# Fitting a minibinder to a DinB family protein

The site on this target, a DinB family protein from Spirosoma (possibly a single domain of it), poses an awkward chemical problem. Polar, charged and greasy side chains lie close together, many of them on loops. A binder has to cover nonpolar surface while finding new partners for any polar groups it takes out of water.

Target sequence: MTTEPIDPLRFPIGPWQPQETYTLADIRQLVDQIRTLPDVYALVLNNATPDDLQKQYRPGSWTVQQLVHHVADMHLLHFFRLKNALVEPGTTTLMVDMNGWAALPEAQNAPISDSVTMLYGVHRRIAFLAGSLQPEELAVTYYHPVRARTLTIPQALSMTVWHGEHHLAHIRLAMQA

Starting minibinder, 68 residues: MTRRERRARRLFRRVYDYLINNDDEVPPDISREELARRFAHYARYVAGNDPELIAAFLRSPEYRELIR

Computed backbone of the complex, before any changes:
Amino acid sequence: MTTEPIDPLRFPIGPWQPQETYTLADIRQLVDQIRTLPDVYALVLNNATPDDLQKQYRPGSWTVQQLVHHVADMHLLHFFRLKNALVEPGTTTLMVDMNGWAALPEAQNAPISDSVTMLYGVHRRIAFLAGSLQPEELAVTYYHPVRARTLTIPQALSMTVWHGEHHLAHIRLAMQA
Amino acid sequence: MTRRERRARRLFRRVYDYLINNDDEVPPDISREELARRFAHYARYVAGNDPELIAAFLRSPEYRELIR
């Protein structure tokens, strides 16, 4: 009996795999990746046509337009989770109905440039916050009920990096179709 | 179908859409045991402090068939 491989259209860079521990150098690298990721989104989307925005990375998936808005929305939520963990450590984080959000007319029709602009603001603030933390602050946690695990601040940062790269890969796949 | 049973079916559809119909937080090769655990966890999160709704969800034919 063989194990079926993970579908590369669904998980093109594989699932998120956090480290158990992070060095200060690891955290600096995560912060640098967070700071630069909006530039990569802007570059990839620079000349996207209206047809490009309607493309999907697999049959039935979100479109490029929905993906861009989703990434901006979720990274703002990721920023709020970090702040809430620092103020109220150990609490269960807020989950949202991502499919419900993506179905809203705004997610399907609003200009993607607004969400690229939002990514710059959000990612700069995440990077500033993360760069300002002392070791004891980096050790605070929150609980993620869908992933069914407790996350430290560096693990949450790695999730933001992975999530941004994950959906960037979906966008690249869709635009090549 | 009772009101509680209708709510349990709506909860199931919401949990299913989030955990199965999403290329984001749940890998497609998740074991049935881990999937069952996550269904129960997320259902409790969505339902809040409604133990009768959770019990109806966990006993529903849709949930039992999915994770059998």

Every structure here is a prediction, and every effect on binding is a computed judgment of the modelled interface, with nothing measured. Each step applies one or more swaps to the current lead, the best design so far, which at first is the starting binder.

## Step 1: E25L and Y42D

The binder's loop residue Glu25 becomes leucine, and Tyr42 in helix 2 becomes aspartate. The starting design has no reliable placement on the target, so neither old residue has assignable contacts. After these swaps, the binder is predicted to lose affinity relative to the current lead. The variant cannot be placed reliably either, leaving no way to say which swap is responsible.

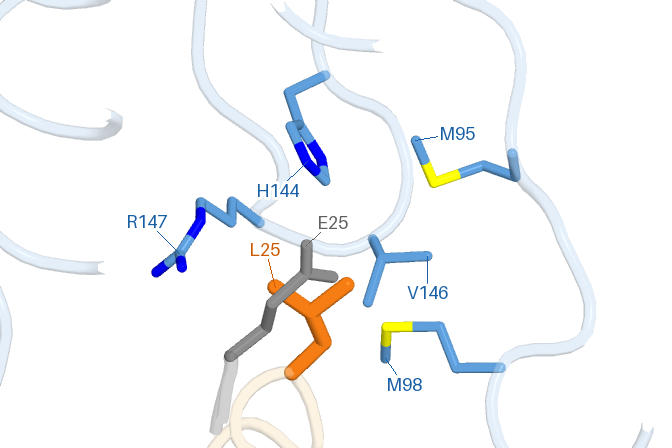
Close-up of E25L with target Met95, Met98, His144, Val146 and Arg147; in the close-ups, old side chains are gray, new ones orange and target residues blue. Each close-up shows one of several predicted models, with close polar atoms joined by dashes; the text counts only contacts that most of the models share.

## Step 2: R38M and Y42S

Both swaps fall in helix 2, removing the charge of Arg38 and the ring of Tyr42, neither with known contacts. They yield a binder expected to grip the target about as firmly as the current lead. Its position remains uncertain, so the tie says little about either site, and the lead is unchanged.

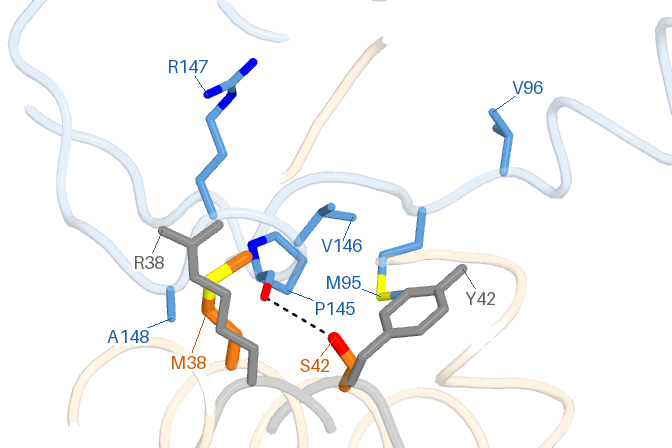
R38M and Y42S with target Met95, Val96 and Pro145 through Ala148.

## Step 3: N22H and D23E

In the loop after helix 1, Asn22 becomes histidine and Asp23 lengthens to glutamate. Again there are no trustworthy contacts to start from. The predicted affinity is diminished versus the current lead. No dependable complex emerges to explain why, and both swaps are dropped.

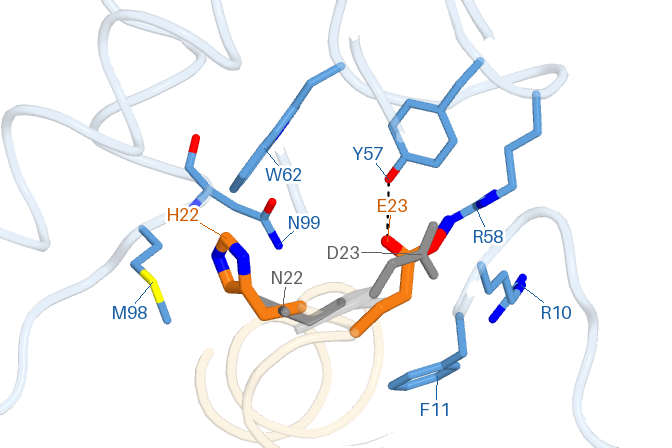
N22H and D23E with target Arg10, Phe11, Tyr57, Arg58, Trp62, Met98 and Asn99.

## Step 4: N22D and R38E

Loop residue Asn22 gains a negative charge and Arg38 in helix 2 has its charge reversed; their partners, if any, are unknown. This more acidic variant is modelled to bind the target worse than the current lead. It too has no settled position, so the loss has no structural explanation.

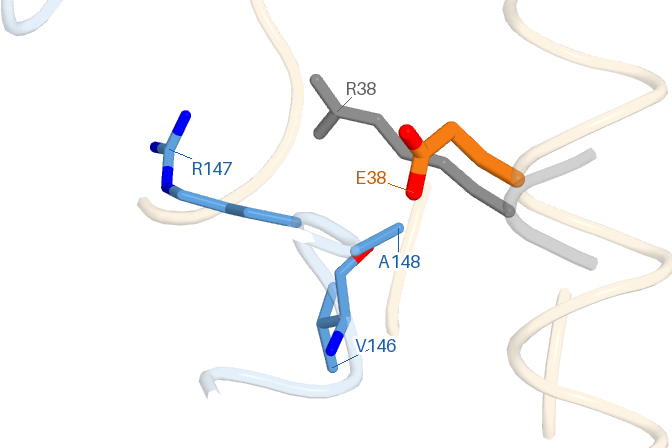
R38E with target Val146, Arg147 and Ala148.

## Step 5: D24E

Asp24, in the same loop and likewise without assignable contacts, grows by one methylene. With D24E in place, predicted binding is stronger than for the current lead, and the variant takes over.

There is now a credible complex to read. Glu24 hydrogen-bonds to the target's His70, His163 and His167, rests against Met98 and His163, and uses its backbone to hydrogen-bond with Arg147. A carboxylate suits clustered histidines, which can donate hydrogen bonds to its oxygens. The extra reach may help this particular loop settle into them.

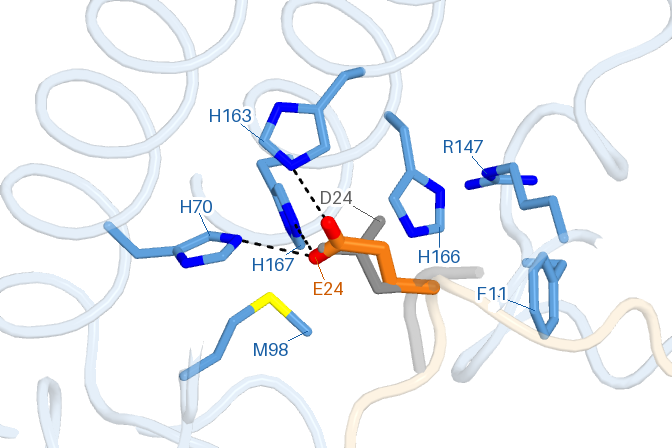
D24E with target Phe11, His70, Met98, Arg147, His163, His166 and His167.

## Step 6: D29P

Further along the loop, the binder's Asp29 lies against the target's Thr2 and is changed to proline. After D29P, the computed affinity falls below that of the current lead. The complex also becomes uncertain again. So small a contact hardly accounts for that; perhaps proline, with its restricted backbone and missing amide hydrogen, disturbs the loop's shape.

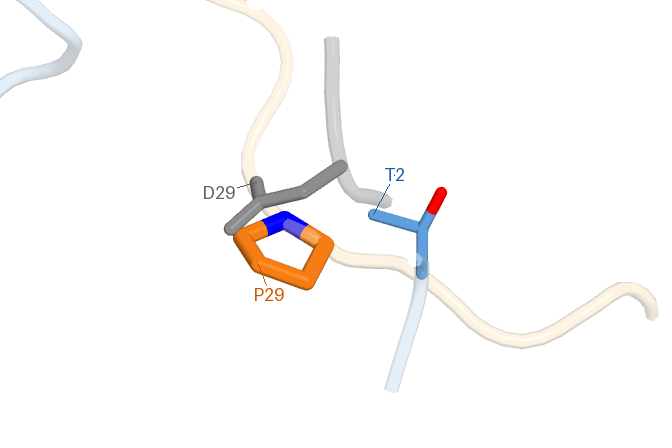
D29P beside target Thr2, with the variant laid onto the earlier design's pose.

## Step 7: Y18E

Tyr18 in helix 1 leans on the target's Met98 and Val146, and is replaced by glutamate. Y18E yields a binder predicted to hold the target about as firmly as the current lead, which stays.

Glu18 gives up that packing and sits near the like charge of the target's Asp97. Meanwhile, binder Leu19 picks up Val146, Asn22 picks up Met98, and the Ile20 backbone bonds to target Arg10, although Asn21 loses its backbone bond to Arg58. These adjustments may offset an otherwise unpromising swap.

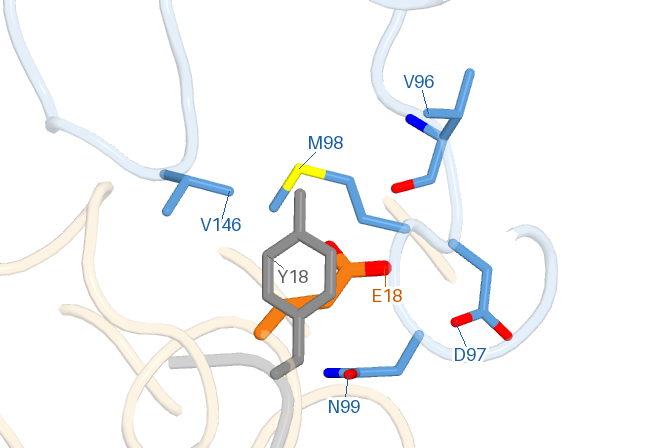
Y18E with target Val96, Asp97, Met98, Asn99 and Val146.

## Step 8: E24D and E25Y

Glu24, bonded to the histidine cluster, returns to aspartate. Glu25, which touches the target's Val146 and forms a salt bridge with Arg147, becomes tyrosine. The predicted affinity improves over the current lead, and both swaps are carried forward.

Asp24 keeps the hydrogen bonds to His70, His163 and His167, so glutamate's length is not essential. Tyr25 trades the salt bridge for packing against Met98, His144, Val146 and Arg147, a mixed surface well suited to a flat ring. Binder Tyr18 gains Met95 and Val96, and Asp17 bonds to Asn99, while Asn21, Arg38 and His41 each give up a contact.

The gain over the previous lead belongs to the pair. However, this design differs from the start only by E25Y, so tyrosine is enough to give the Asp24 loop a defined place on the target.

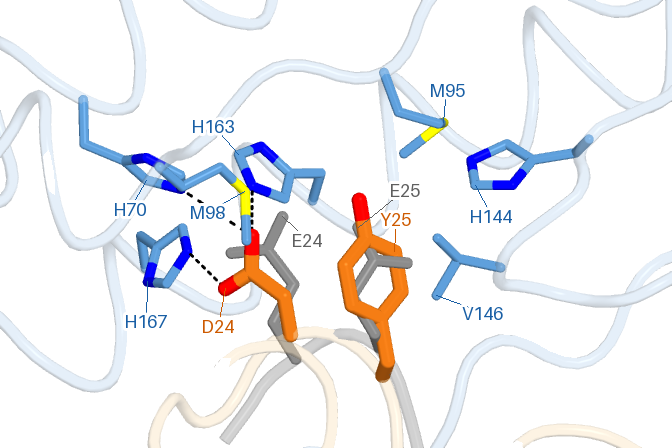
E24D and E25Y with target His70, Met95, Met98, His144, Val146, His163 and His167.

## Step 9: P27I

The binder's loop residue Pro27 sits against the target's Phe11 and Pro15, and becomes isoleucine. The P27I variant is expected to bind about as well as the current lead, and is not adopted.

Ile27 makes no lasting contact, but neighbouring Val26 takes over Phe11. The backbones of Ile20 and Asn22 bond to target Arg10, while Asp17, Leu19 and Asn22 lose other contacts. The loop seems able to rearrange here at little net cost.

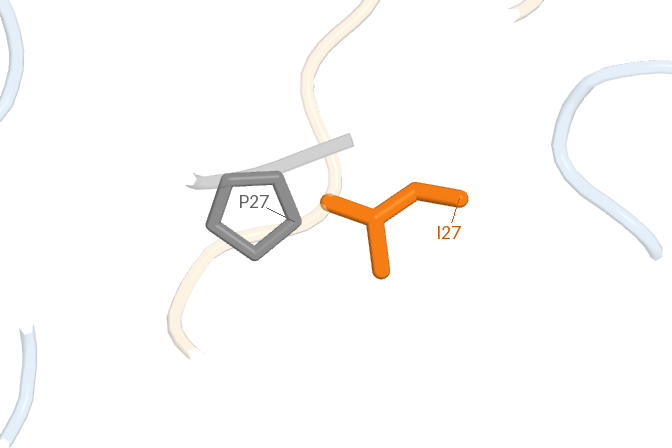
P27I, with the old binder laid onto the new pose and no target residue close enough to draw.

## Step 10: Y25W

Tyr25, nestled among the target's Met98, His144, Val146 and Arg147, is enlarged to tryptophan. With Y25W in place, modelled binding is far weaker than for the current lead. The binder no longer docks convincingly. The likeliest reading is that the indole is too bulky or differently shaped for this space, and dislodges the loop that also carries Asp24. Aromatic character alone is not enough.

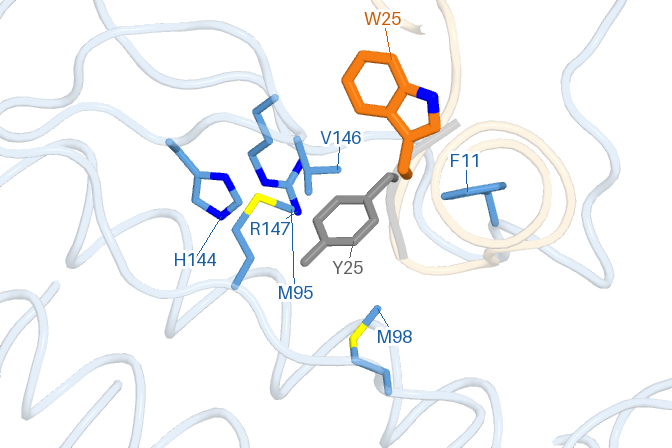
Y25W with target Phe11, Met95, Met98, His144, Val146 and Arg147.

## Step 11: H41S

His41 in helix 2 hydrogen-bonds to the target's Tyr143 and touches Ala148; it shrinks to serine. After H41S, the binder shows a large predicted gain in affinity and becomes the current lead.

Ser41 preserves both interactions and adds a hydrogen bond to the backbone of target Pro145. Binder Tyr42 forms a backbone-to-backbone bond with the same proline, and Arg38 comes against Arg147, though Pro28 leaves Phe11. The small hydroxyl side chain probably lets helix 2 approach more closely while still satisfying the target's polar groups.

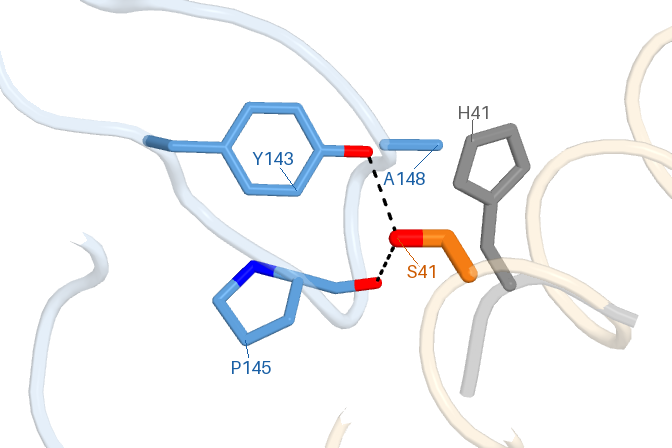
H41S with target Tyr143, Pro145 and Ala148.

## Step 12: G48N

Gly48, in the loop after helix 2, has no consistent contact with the target and becomes asparagine. G48N yields a binder whose computed grip roughly matches the current lead's. Asn48 finds no partner either, which fits the neutral result, and the lead stands.

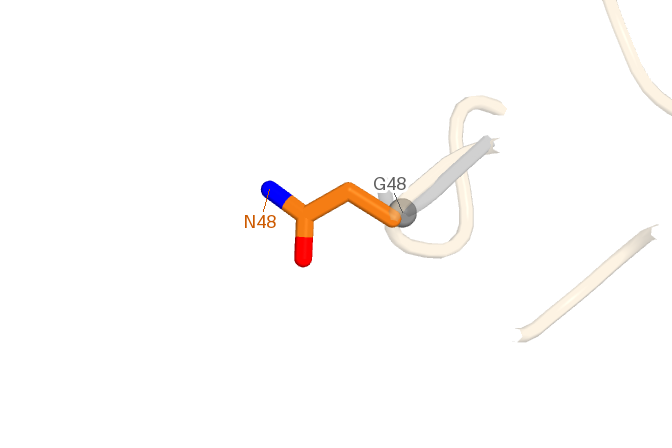
G48N, with no target residue close enough to draw.

## Step 13: N21F

The binder's loop residue Asn21, which only grazes the target's Asn99, becomes phenylalanine. The predicted affinity is retained at about the level of the current lead. Phe21 merely brushes Arg58, and binder Tyr18 loses its contact with Asp97. The added ring apparently finds no surface to bury against, and it is not kept.

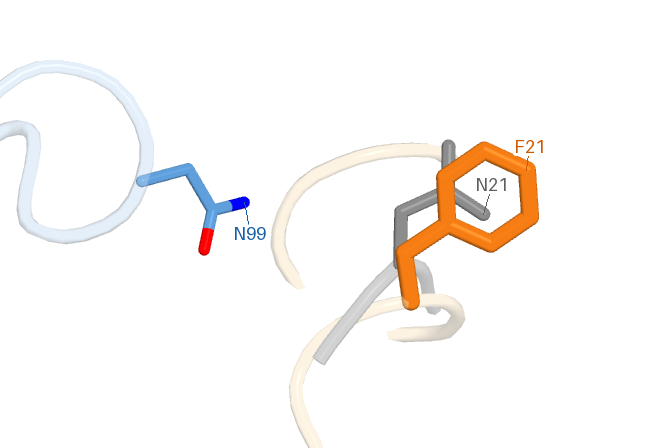
N21F with target Asn99.

## Step 14: T2S and G48N

Thr2 near the binder's N-terminus becomes serine, and Gly48 again becomes asparagine. Neither old residue engages the target steadily. This variant is modelled to bind about as well as the current lead. The new side chains also stay clear of the interface, and the lead is unchanged.

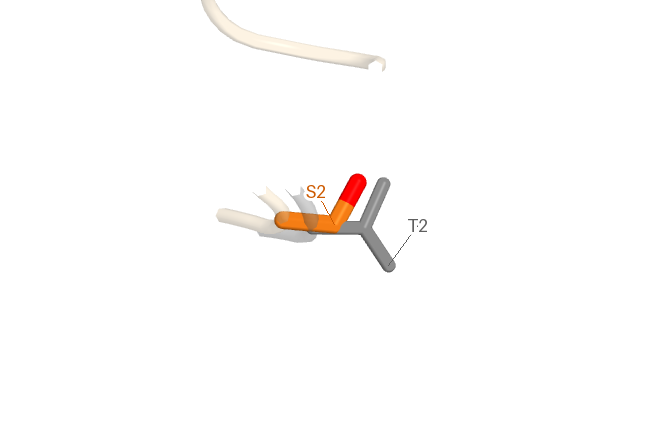
T2S, with no target residue close enough to draw.

## Step 15: N22S

Asn22 in the binder's loop rests on the target's Met98 and is shortened to serine. With N22S in place, expected binding is about the same as for the current lead, which remains.

Ser22 leaves Met98, but its backbone and that of Ile20 hydrogen-bond to target Arg10. Binder Tyr18 loses packing on Val96 and Asp97. The gains and losses plausibly cancel.

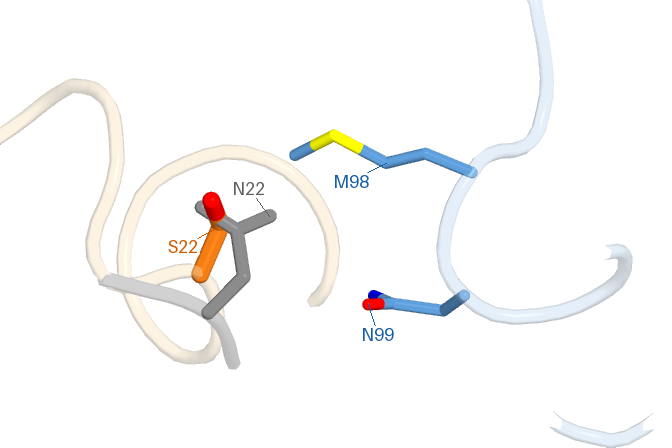
N22S with target Met98 and Asn99.

## Step 16: E65R

Glu65 in helix 4 makes no sustained target contact, and its charge is reversed. After E65R, the binder shows predicted parity with the current lead. Arg65 is also out of contact, so charge here seems to matter little, and the swap is set aside.

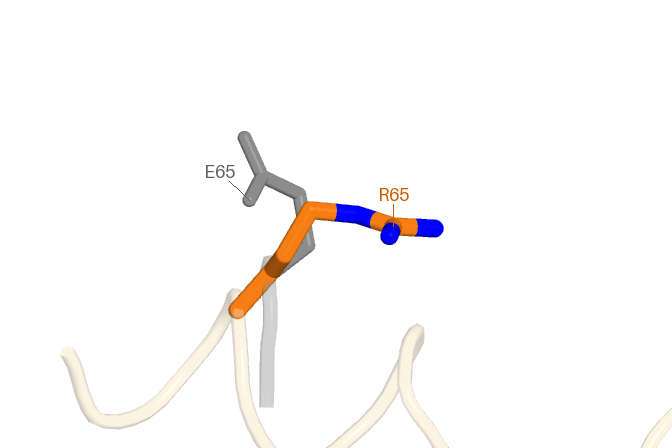
E65R, with no target residue close enough to draw.

## Step 17: D23A

The binder's Asp23 forms a salt bridge with the target's Arg58, hydrogen-bonds to Tyr57, packs against Arg10 and Tyr57, and bonds through its backbone to His166. It is cut back to alanine. D23A yields a binder predicted to grip less firmly than the current lead.

Ala23 keeps only Arg10. Binder Asp24 picks up His166 and Pro28 regains Phe11, but Tyr18 loses packing on Val96, Asp97 and Met98. The carboxylate probably both satisfies this polar, positive patch and steadies the loop, so Asp23 stays.

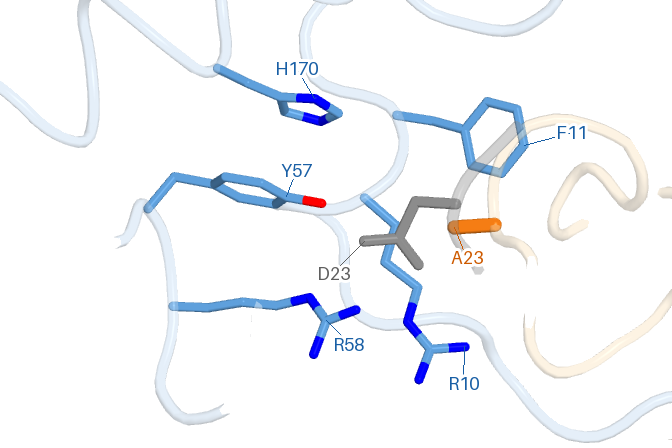
D23A with target Arg10, Phe11, Tyr57, Arg58 and His170.

## Step 18: R37A

Arg37 in helix 2 hydrogen-bonds to the backbone of the target's Ala148 and is trimmed to alanine. The computed affinity holds at roughly that of the current lead. Ala37 scarcely reaches Ala148, and binder Pro28 slips off Ile6. The lost bond seems to be worth little, perhaps because water replaces it easily, and the lead is unchanged.

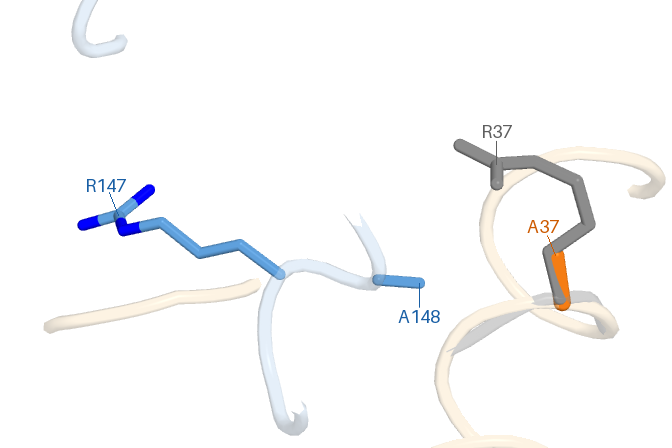
R37A with target Arg147 and Ala148.

## The final design: E25Y and H41S

The best design overall is the one from step 11. It differs from the start only by E25Y and H41S, yet has a confidently modelled interface and far better predicted binding.

Final sequence: MTRRERRARRLFRRVYDYLINNDDYVPPDISREELARRFASYARYVAGNDPELIAAFLRSPEYRELIR

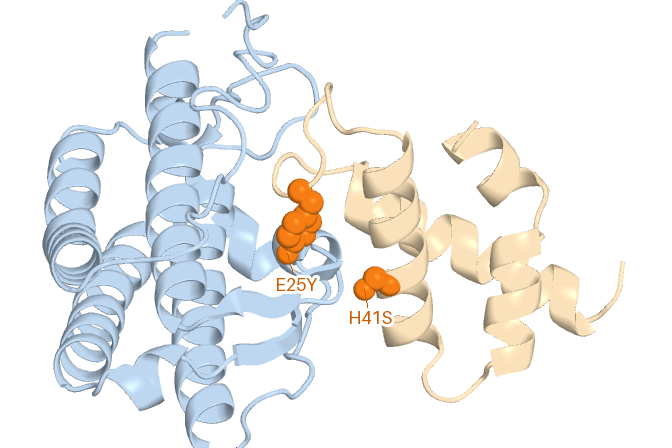
The whole final complex, with the target pale blue, the binder pale orange and the side chains that differ from the start as orange spheres.

## What this target wants from a binder

The predictions favor a loop that presents two acids followed by a tyrosine. Binder Asp23 serves the target's Tyr57 and Arg58. Position 24 offers a carboxylate to His70, His163 and His167, which either aspartate or glutamate can reach. Tyr25 fits among Met98, His144, Val146 and Arg147.

On helix 2, they favor a small hydrogen-bonding side chain at 41, where serine meets target Tyr143 and the Pro145 backbone. Binder Tyr18, Tyr42 and Tyr45 cover the surface around target Met95, though the case for them is thinner: Tyr18 proves replaceable in an earlier lead, Tyr42 changes only in paired swaps without a reliable complex, and Tyr45 is untested.

The predictions argue against tryptophan at binder position 25, proline at 29, removing the acid at 23, and keeping the bulkier histidine at 41. The swaps tried at 2, 21, 27, 37, 48 and 65, along with serine at 22, make little difference to predicted binding.